The target is the GAF domain of the Nif-specific regulatory protein from Rhizobium meliloti.

Target sequence: RLETTLNNFVNTLSLILRMRRGGLEIPASEGETKITAATRNSGSPSAADYTVPKAAIDQVMTAGRLVVPDVCNSELFKDQIKWRGIGPTAFIAAAVEVDHETGGMLWFECAEESDYDYEEEVHFLSMAANLAGRAI

Starting minibinder sequence: DEEEEELEEEIERPARRMIEAARSEGITKEEFEEILERFLERLDEILKRGGVDEPARELFKRMMRELFDHYFVFLQRRRRRRARRRR

Structure prediction before any mutation:
């Protein structure tokens, strides 16, 4: 099943990139179910507890990717108490393109590390997002 | 919960080895592909144990292979650039 495959994909990527949590969301087209996948190890459903702010989603859809090295000091996350209260956190995301009219987002968060080169991680994530879009 | 714990324990070390291999300036493409194949074999076993059927496992492995092959090239080019600048 596609959702099972995408859940396994997201969870494996989380381990590869050493991320704490993440998800994949692709809005439903007319008459179809919304496609979502998320990491399992947060102790709760990831979508309900860690909603990505609309401002961040809009930037990902516009720029194709987003790197926020310090969520706690980001205007994009200023109204998200859960995100700002979890300590030093980095957020990365890449746009998923299913077709020219349908797109989504693949995102992860991790603890901030001073020596982390997020460019490598975001490039990896962008390639992963492209592959996810093709599988759909 | 056991499947989740096994996934983290059985995949994390091979996954870290994949990233370290990709970041190594001394690794050959042949060595990287060998490590990648072992990683994909490990993923296949875990997914099979979790009840994932063969077509889904093959799709997943193809996606991971393409991802790491492209990533290897990206990382090697980036490391050569950094080495030249720091020289």
């Amino acid at each position: 099943r596609l959702e099972t495959t995408l859940n396994n994909f997201v969870n494996t990527l989380s381990l590869i990139l050493r991320m704490r949590r993440g998800g994949l969301e692709i809005p439903a087209s007319e008459g179809e179910t919304k496609i979502t996948a998320a990491t399992r190890n947060s102790g709760s459903p990831s979508a309900a507890d860690y909603t990505v702010p609309k401002a961040a989603i809009d930037q990902v859809m516009t720029a194709g990717r987003l790197v926020v090295p310090d969520v706690c000091n980001s205007e994009l996350f200023k109204d998200q108490i859960k995100w700002r209260g979890i300590g030093p956190t980095a957020f990365i995301a890449a746009a998923v393109e299913v077709d020219h009219e349908t797109g989504g987002m693949l995102w992860f968060e991790c603890a901030e590390e001073s020596d982390y080169d997020y460019e490598e991680e975001v490039h990896f994530l962008s390639m992963a997002a492209n592959l996810a879009g093709r599988a759909i | 919960d056991e499947e989740e714990e096994e996934l983290e324990e059985e995949i994390e070390r091979p996954a870290r080895r994949m990233i370290e291999a990709a970041r190594s300036e001394g690794i050959t493409k042949e060595e990287f592909e060998e490590i990648l194949e072992r990683f994909l074999e490990r993923l296949d076993e875990i997914l099979k144990r979790g009840g994932v059927d063969e077509p889904a496992r093959e799709l997943f492995k193809r996606m991971m292979r393409e991802l790491f092959d492209h990533y290897f090239v990206f990382l090697q080019r980036r490391r050569r650039r950094r080495a030249r600048r720091r020289r």

All structures and outcomes here are computed predictions, with no binding measurements behind them.

Design 1 makes E8R+L67T in the starting binder, the first incumbent, and the predicted effect is negative. On binder helix 1, R8 rests against target L15, which E8 only grazed. On helix 3, L67 lay against target F124, M127, A128 and L131, whereas threonine keeps only F124 and A128. A short, polar side chain probably covers this hydrophobic patch poorly, although the two mutations are not tested separately.

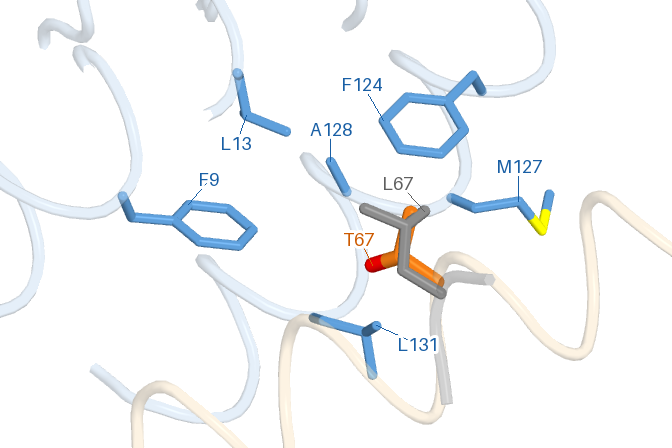
L67T beside target F124, M127, A128 and L131, with the old side chain gray, the new one orange and target residues blue. The close-ups each come from a single predicted structure, whose polar contacts are dashed; some don't hold up in repeat predictions, and the text doesn't count them.

Design 2, E66D+F74N, has a strongly negative predicted effect. Both positions lie on helix 3, where E66 contacts target L131 and F74 contacts target E120 and H123. The variant cannot be placed reliably, so its contacts are unknown. Shortening one side chain and replacing the other's ring with an amide may remove useful nonpolar surface.

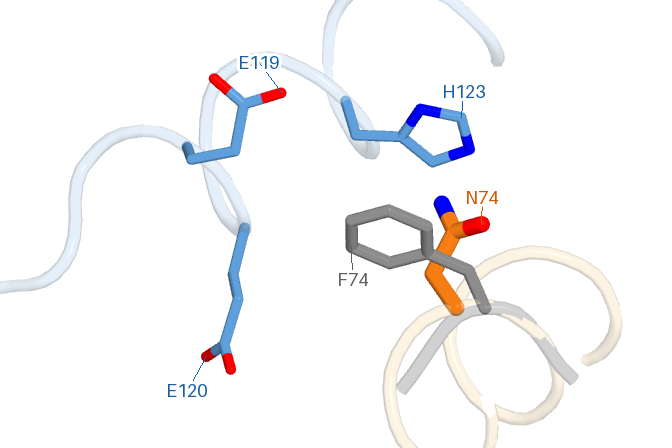
F74N laid onto the incumbent's pose, near target E119, E120 and H123.

For design 3, Y71K+R79Q, the predicted effect is large and negative. In the incumbent's helix 3, Y71 meets target F124, while R79 has no lasting contact. No dependable complex emerges for the variant. Putting a charge in place of a ring beside phenylalanine is the likelier cause, though R79Q may contribute.

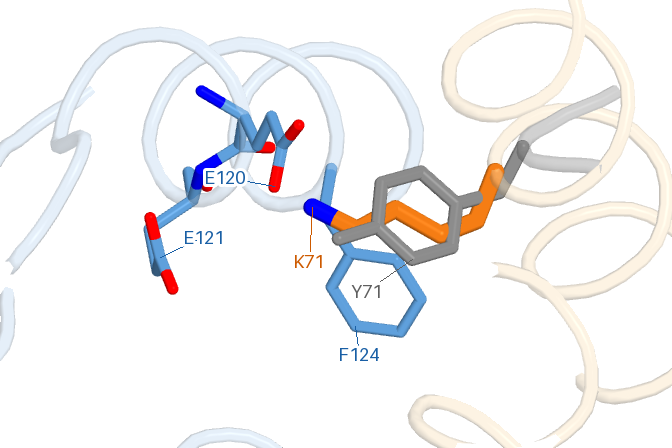
Y71K overlaid on the incumbent's pose, with target E120, E121 and F124.

Design 4 introduces I11W+M63V, with a negative predicted effect. On helix 1, I11 touched target L15; tryptophan instead meets target N8 and hydrogen-bonds to T12. On helix 3, M63 spanned target F9, L131 and A135, but valine reaches only L131. The binder shifts, gaining contacts around target L15 while its F60 leaves target N8 and F9. Added bulk at one position and reduced reach at the other may together unsettle the fit.

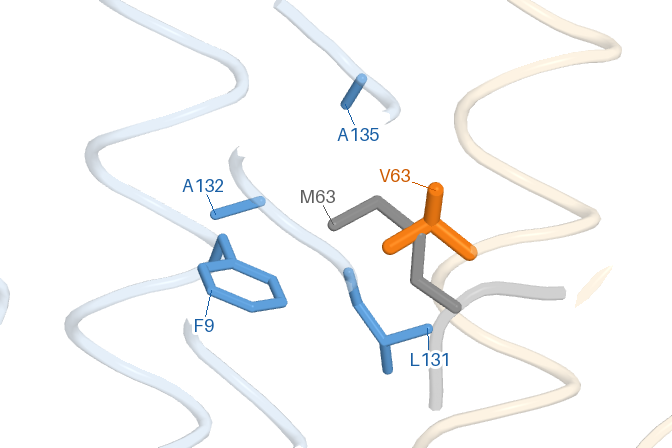
M63V among target F9, L131, A132 and A135.

With R23V+F74D, design 5 has a sharply negative predicted effect and no trustworthy placement. R23, on helix 1, formed salt bridges with target E120 and E121, which valine cannot make. Aspartate puts a negative charge where the F74 ring met target E120. Both mutations plausibly make the binder a poorer partner for this acidic patch.

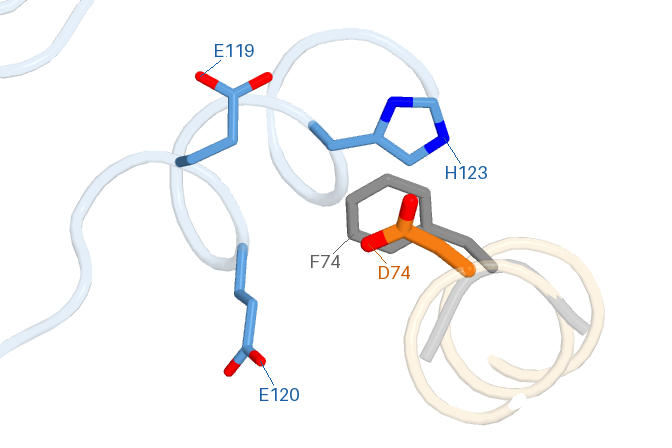
F74D superimposed on the incumbent's pose, beside target E119, E120 and H123.

Design 6 carries E8S+F74K, and its predicted effect is strongly negative. Binder E8 only brushed target L15, whereas F74 lay against target E120 and H123. The new complex is too uncertain to interpret. Lysine might seem suited to a nearby glutamate, but the result suggests that charge does not replace the nonpolar surface at position 74.

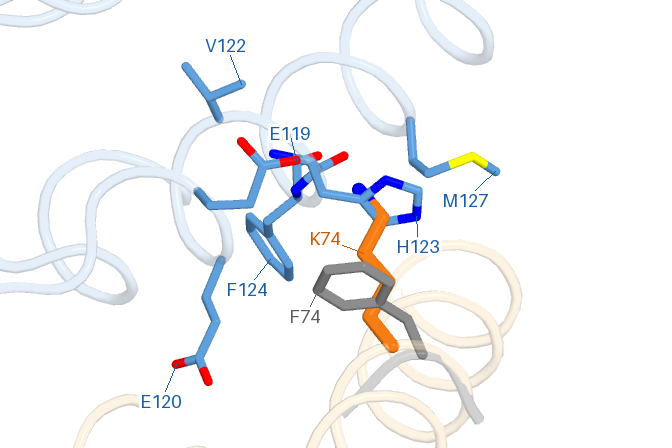
F74K laid onto the incumbent's pose, near target E120, H123, F124 and M127.

In design 7, A15L+M63G, the predicted effect is heavily negative. A15 on helix 1 was just within reach of target I16, and M63 covered target F9, L131 and A135. No reliable arrangement is found for the variant. Glycine removes that side chain and tends to destabilize helices, while leucine may crowd position 15; either could matter.

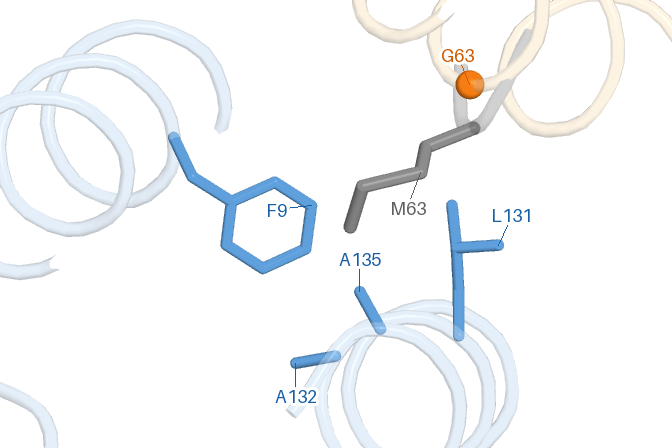
M63G with target F9, L131, A132 and A135.

Design 8 makes H70N+F74Y, and the predicted effect is positive. On helix 3, N70 touches target M127 more lightly than histidine did, and Y74 keeps target H123 but not E120. Binder M63 also loses target L131, and binder R78 loses its salt bridge to target D117. Tyrosine preserves the ring, but these contacts do not explain the gain. Both mutations pass into the new incumbent.

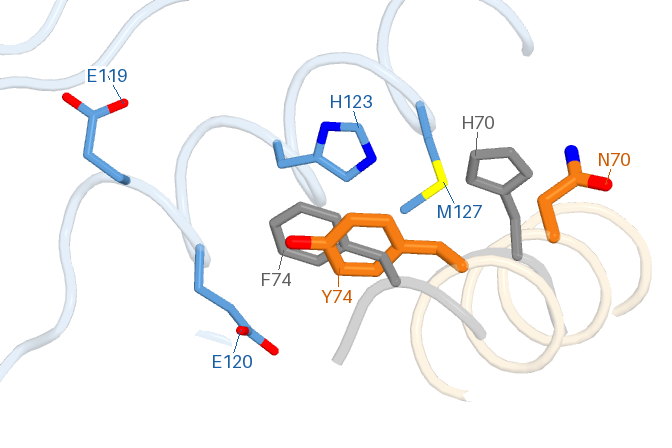
H70N+F74Y beside target E119, E120, H123 and M127.

Design 9, E5D+A56G, is negative in its predicted effect. On helix 1, E5 leaned on target R40, while the shorter aspartate only skims R40 and S42. On helix 3, A56 contacted target R1 and hydrogen-bonded through its backbone to target T5. Glycine scarcely reaches T5, and neighboring binder P55 loses target R1. Both mutations appear to loosen their surroundings.

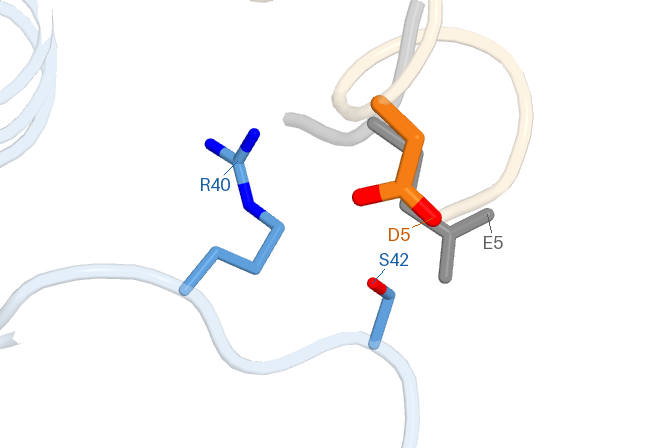
E5D near target R40 and S42.

Design 10 combines E5D+D53Y+A56Y+L59S, for a large negative predicted effect. Binder D5 loses target R40, loop residue Y53 loses a faint contact with target R1, and S59 on helix 3 loses target T5. Y56 still meets target R1 but lacks the backbone hydrogen bond to T5. Contacts gained farther along helix 3 apparently do not compensate, and no single mutation can be blamed.

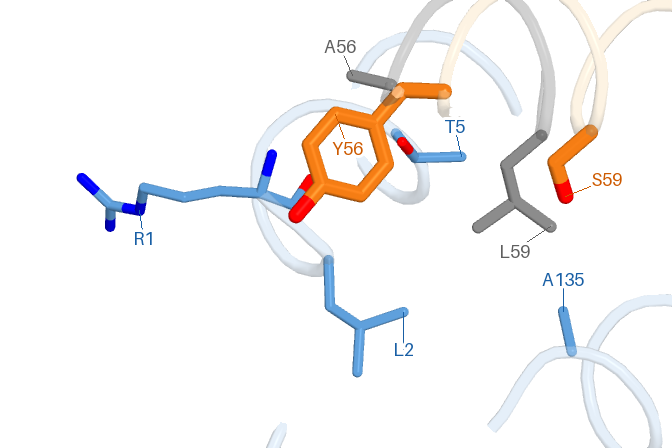
A56Y+L59S beside target R1, L2, T5 and A135.

Design 11 makes L59A alone, and the predicted effect is negative. Leucine rested on target T5, whereas alanine has no stable contact. Binder P55 also loses target R1, and binder A56 loses its hydrogen bond to target T5. A sizeable hydrophobic side chain seems to seat this end of helix 3, which also fits the result with serine.

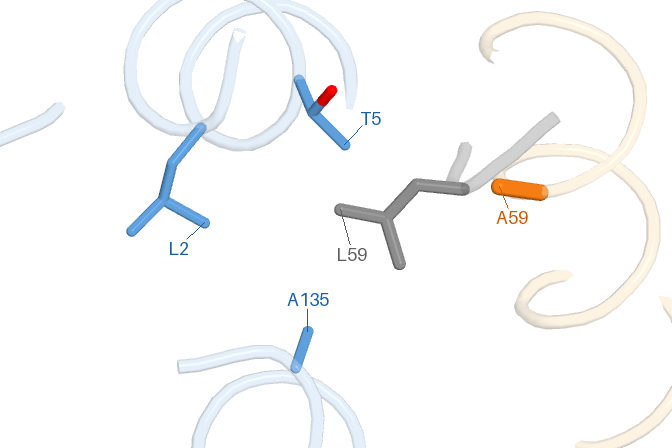
L59A near target L2, T5 and A135.

For design 12, R78F, the predicted effect is negative. Arginine on helix 3 formed a salt bridge with target E120, and phenylalanine finds no steady partner. The bridge from binder R23 to target E121 disappears too. This single mutation suggests that position 78 is better served by a positive charge than by a hydrophobic ring.

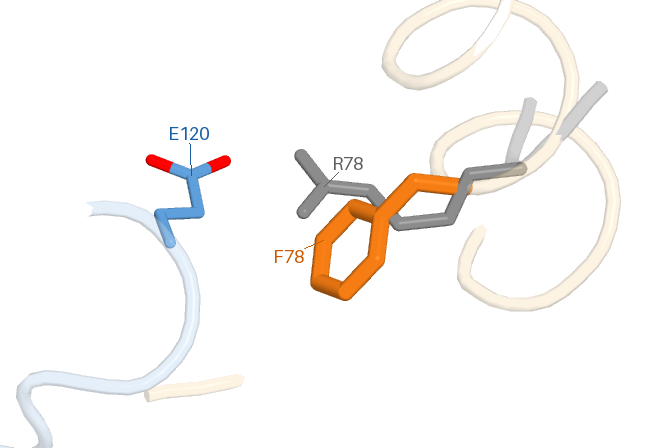
R78F beside target E120.

Design 13 introduces E12N, with a positive predicted effect. On helix 1, asparagine keeps the contact with target L15 and adds a hydrogen bond to target N11. The binder shifts: its E4 and E8 gain hydrogen bonds to target T4 and N11, respectively, and its I11 moves from target L15 to target N8. Binder R23 loses its bridge to target E121, and binder P55 leaves target R1. An amide can donate hydrogen bonds as well as accept them, which may suit this polar surface. This design becomes the incumbent.

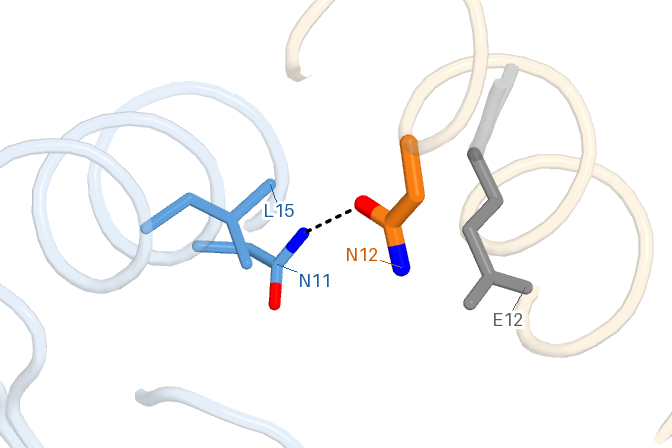
E12N with target N11 and L15, the earlier binder laid onto the new pose.

In design 14, A56D+Y71F, the predicted effect is negative. Aspartate forms a salt bridge with target R1, which alanine hardly reached. Y71 lay against target I16 and F124, whereas phenylalanine meets F124 and M127. The binder moves, losing the hydrogen bonds from its E4 and E8 and bringing its R16 near the like charge of target R18. These costs may outweigh the new bridge.

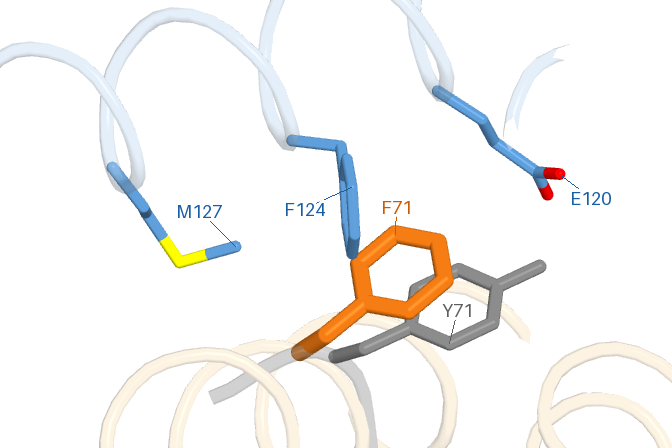
Y71F near target E120, F124 and M127, with the earlier binder overlaid on the new pose.

Design 15, D1H+E4D+E5K+E66Q, has a strongly negative predicted effect. At the binder's N terminus, H1 loses a faint contact with target R40, D4 loses both a salt bridge to R40 and a hydrogen bond to target T4, and K5 only grazes R40. Q66 keeps target L131 but gives up a salt bridge to target R134. Poorer pairing with these arginines is a possible cause, though the mutations are not separated.

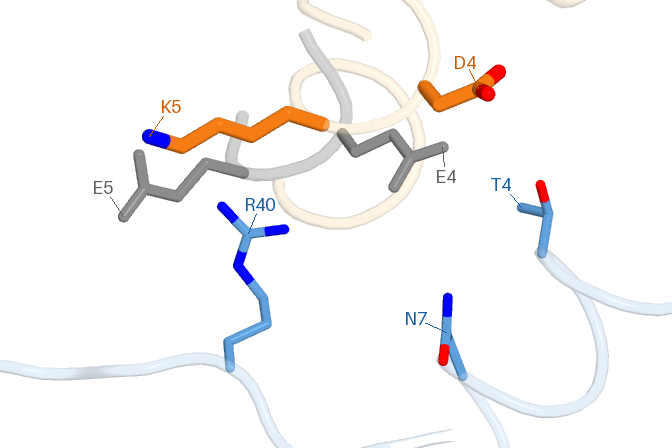
E4D+E5K beside target T4, N7 and R40.

Design 16 combines E8N+P14A+E66A+Y74M, and the predicted effect is positive. Binder E8 had a hydrogen bond to target N11 and a salt bridge to target R40; asparagine instead hydrogen-bonds to target N8 while still touching R40. Position 14 has no steady contact before or after, but removing proline may stabilize helix 1. A66 keeps target L131 without the bridge to R134, so that bridge appears dispensable. M74 retains the contacts tyrosine now makes with target E120 and F124, minus a hydrogen bond to E121.

Elsewhere, binder A15 gains target T12 and binder R78 gains a salt bridge to target E120, while binder N12 and L59 leave target L15 and T5, respectively. No mutation can be credited alone, and all four are kept.

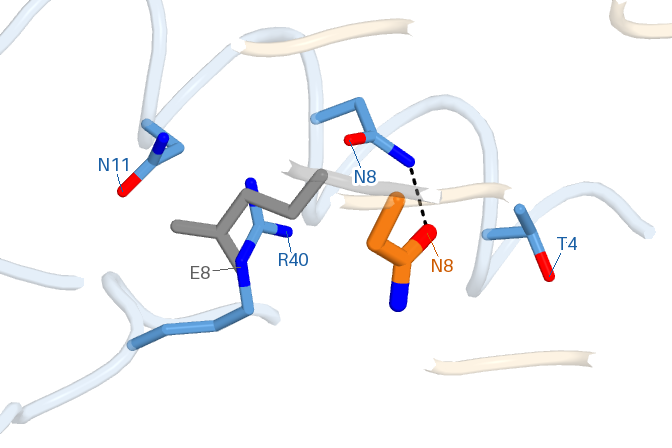
Binder mutation E8N among target T4, N8, N11 and R40.

Design 16 is the best overall. It differs from the start by E8N+E12N+P14A+E66A+H70N+F74M, whose combined predicted effect is strongly positive, and its interface is modelled with confidence.

Final sequence: DEEEEELNEEINRAARRMIEAARSEGITKEEFEEILERFLERLDEILKRGGVDEPARELFKRMMRALFDNYFVMLQRRRRRRARRRR

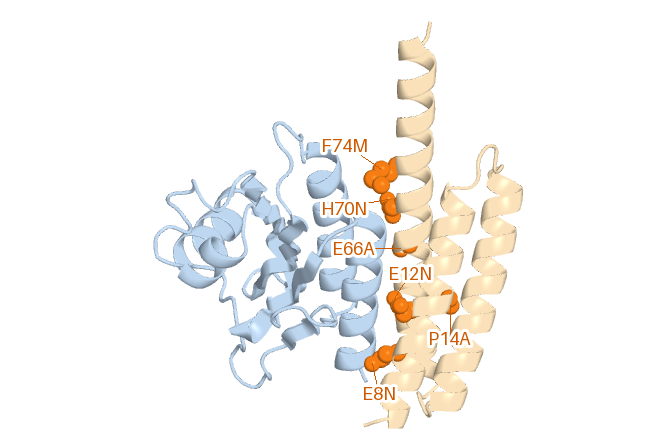
The final complex, with the target pale blue, the binder pale orange and side chains that differ from the start as orange spheres.

The predictions favor a binder whose helix 3 covers the target's hydrophobic surface with large, mostly nonpolar side chains. Binder L59 and M63 meet target A135, binder M63 and L67 meet target F9, and binder L67 and Y71 meet target I16 and F124. Binder F60, M64 and F68 extend this face over target T5, N8 and T12. Position 74 accommodates phenylalanine, tyrosine or methionine, and position 78 favors arginine opposite target E120 and E121. On helix 1, the predictions favor asparagine at position 12, facing target N11. With less direct support, they also favor asparagine at position 8, facing target N8, and alanine over proline at position 14.

The clearest changes to avoid are trimming binder L59 and replacing binder R78 with a hydrophobic ring. Designs with several mutations also argue against shortening M63 or L67, replacing Y71, placing a charge or a small amide at position 74, and disturbing the N-terminal glutamates near target R40.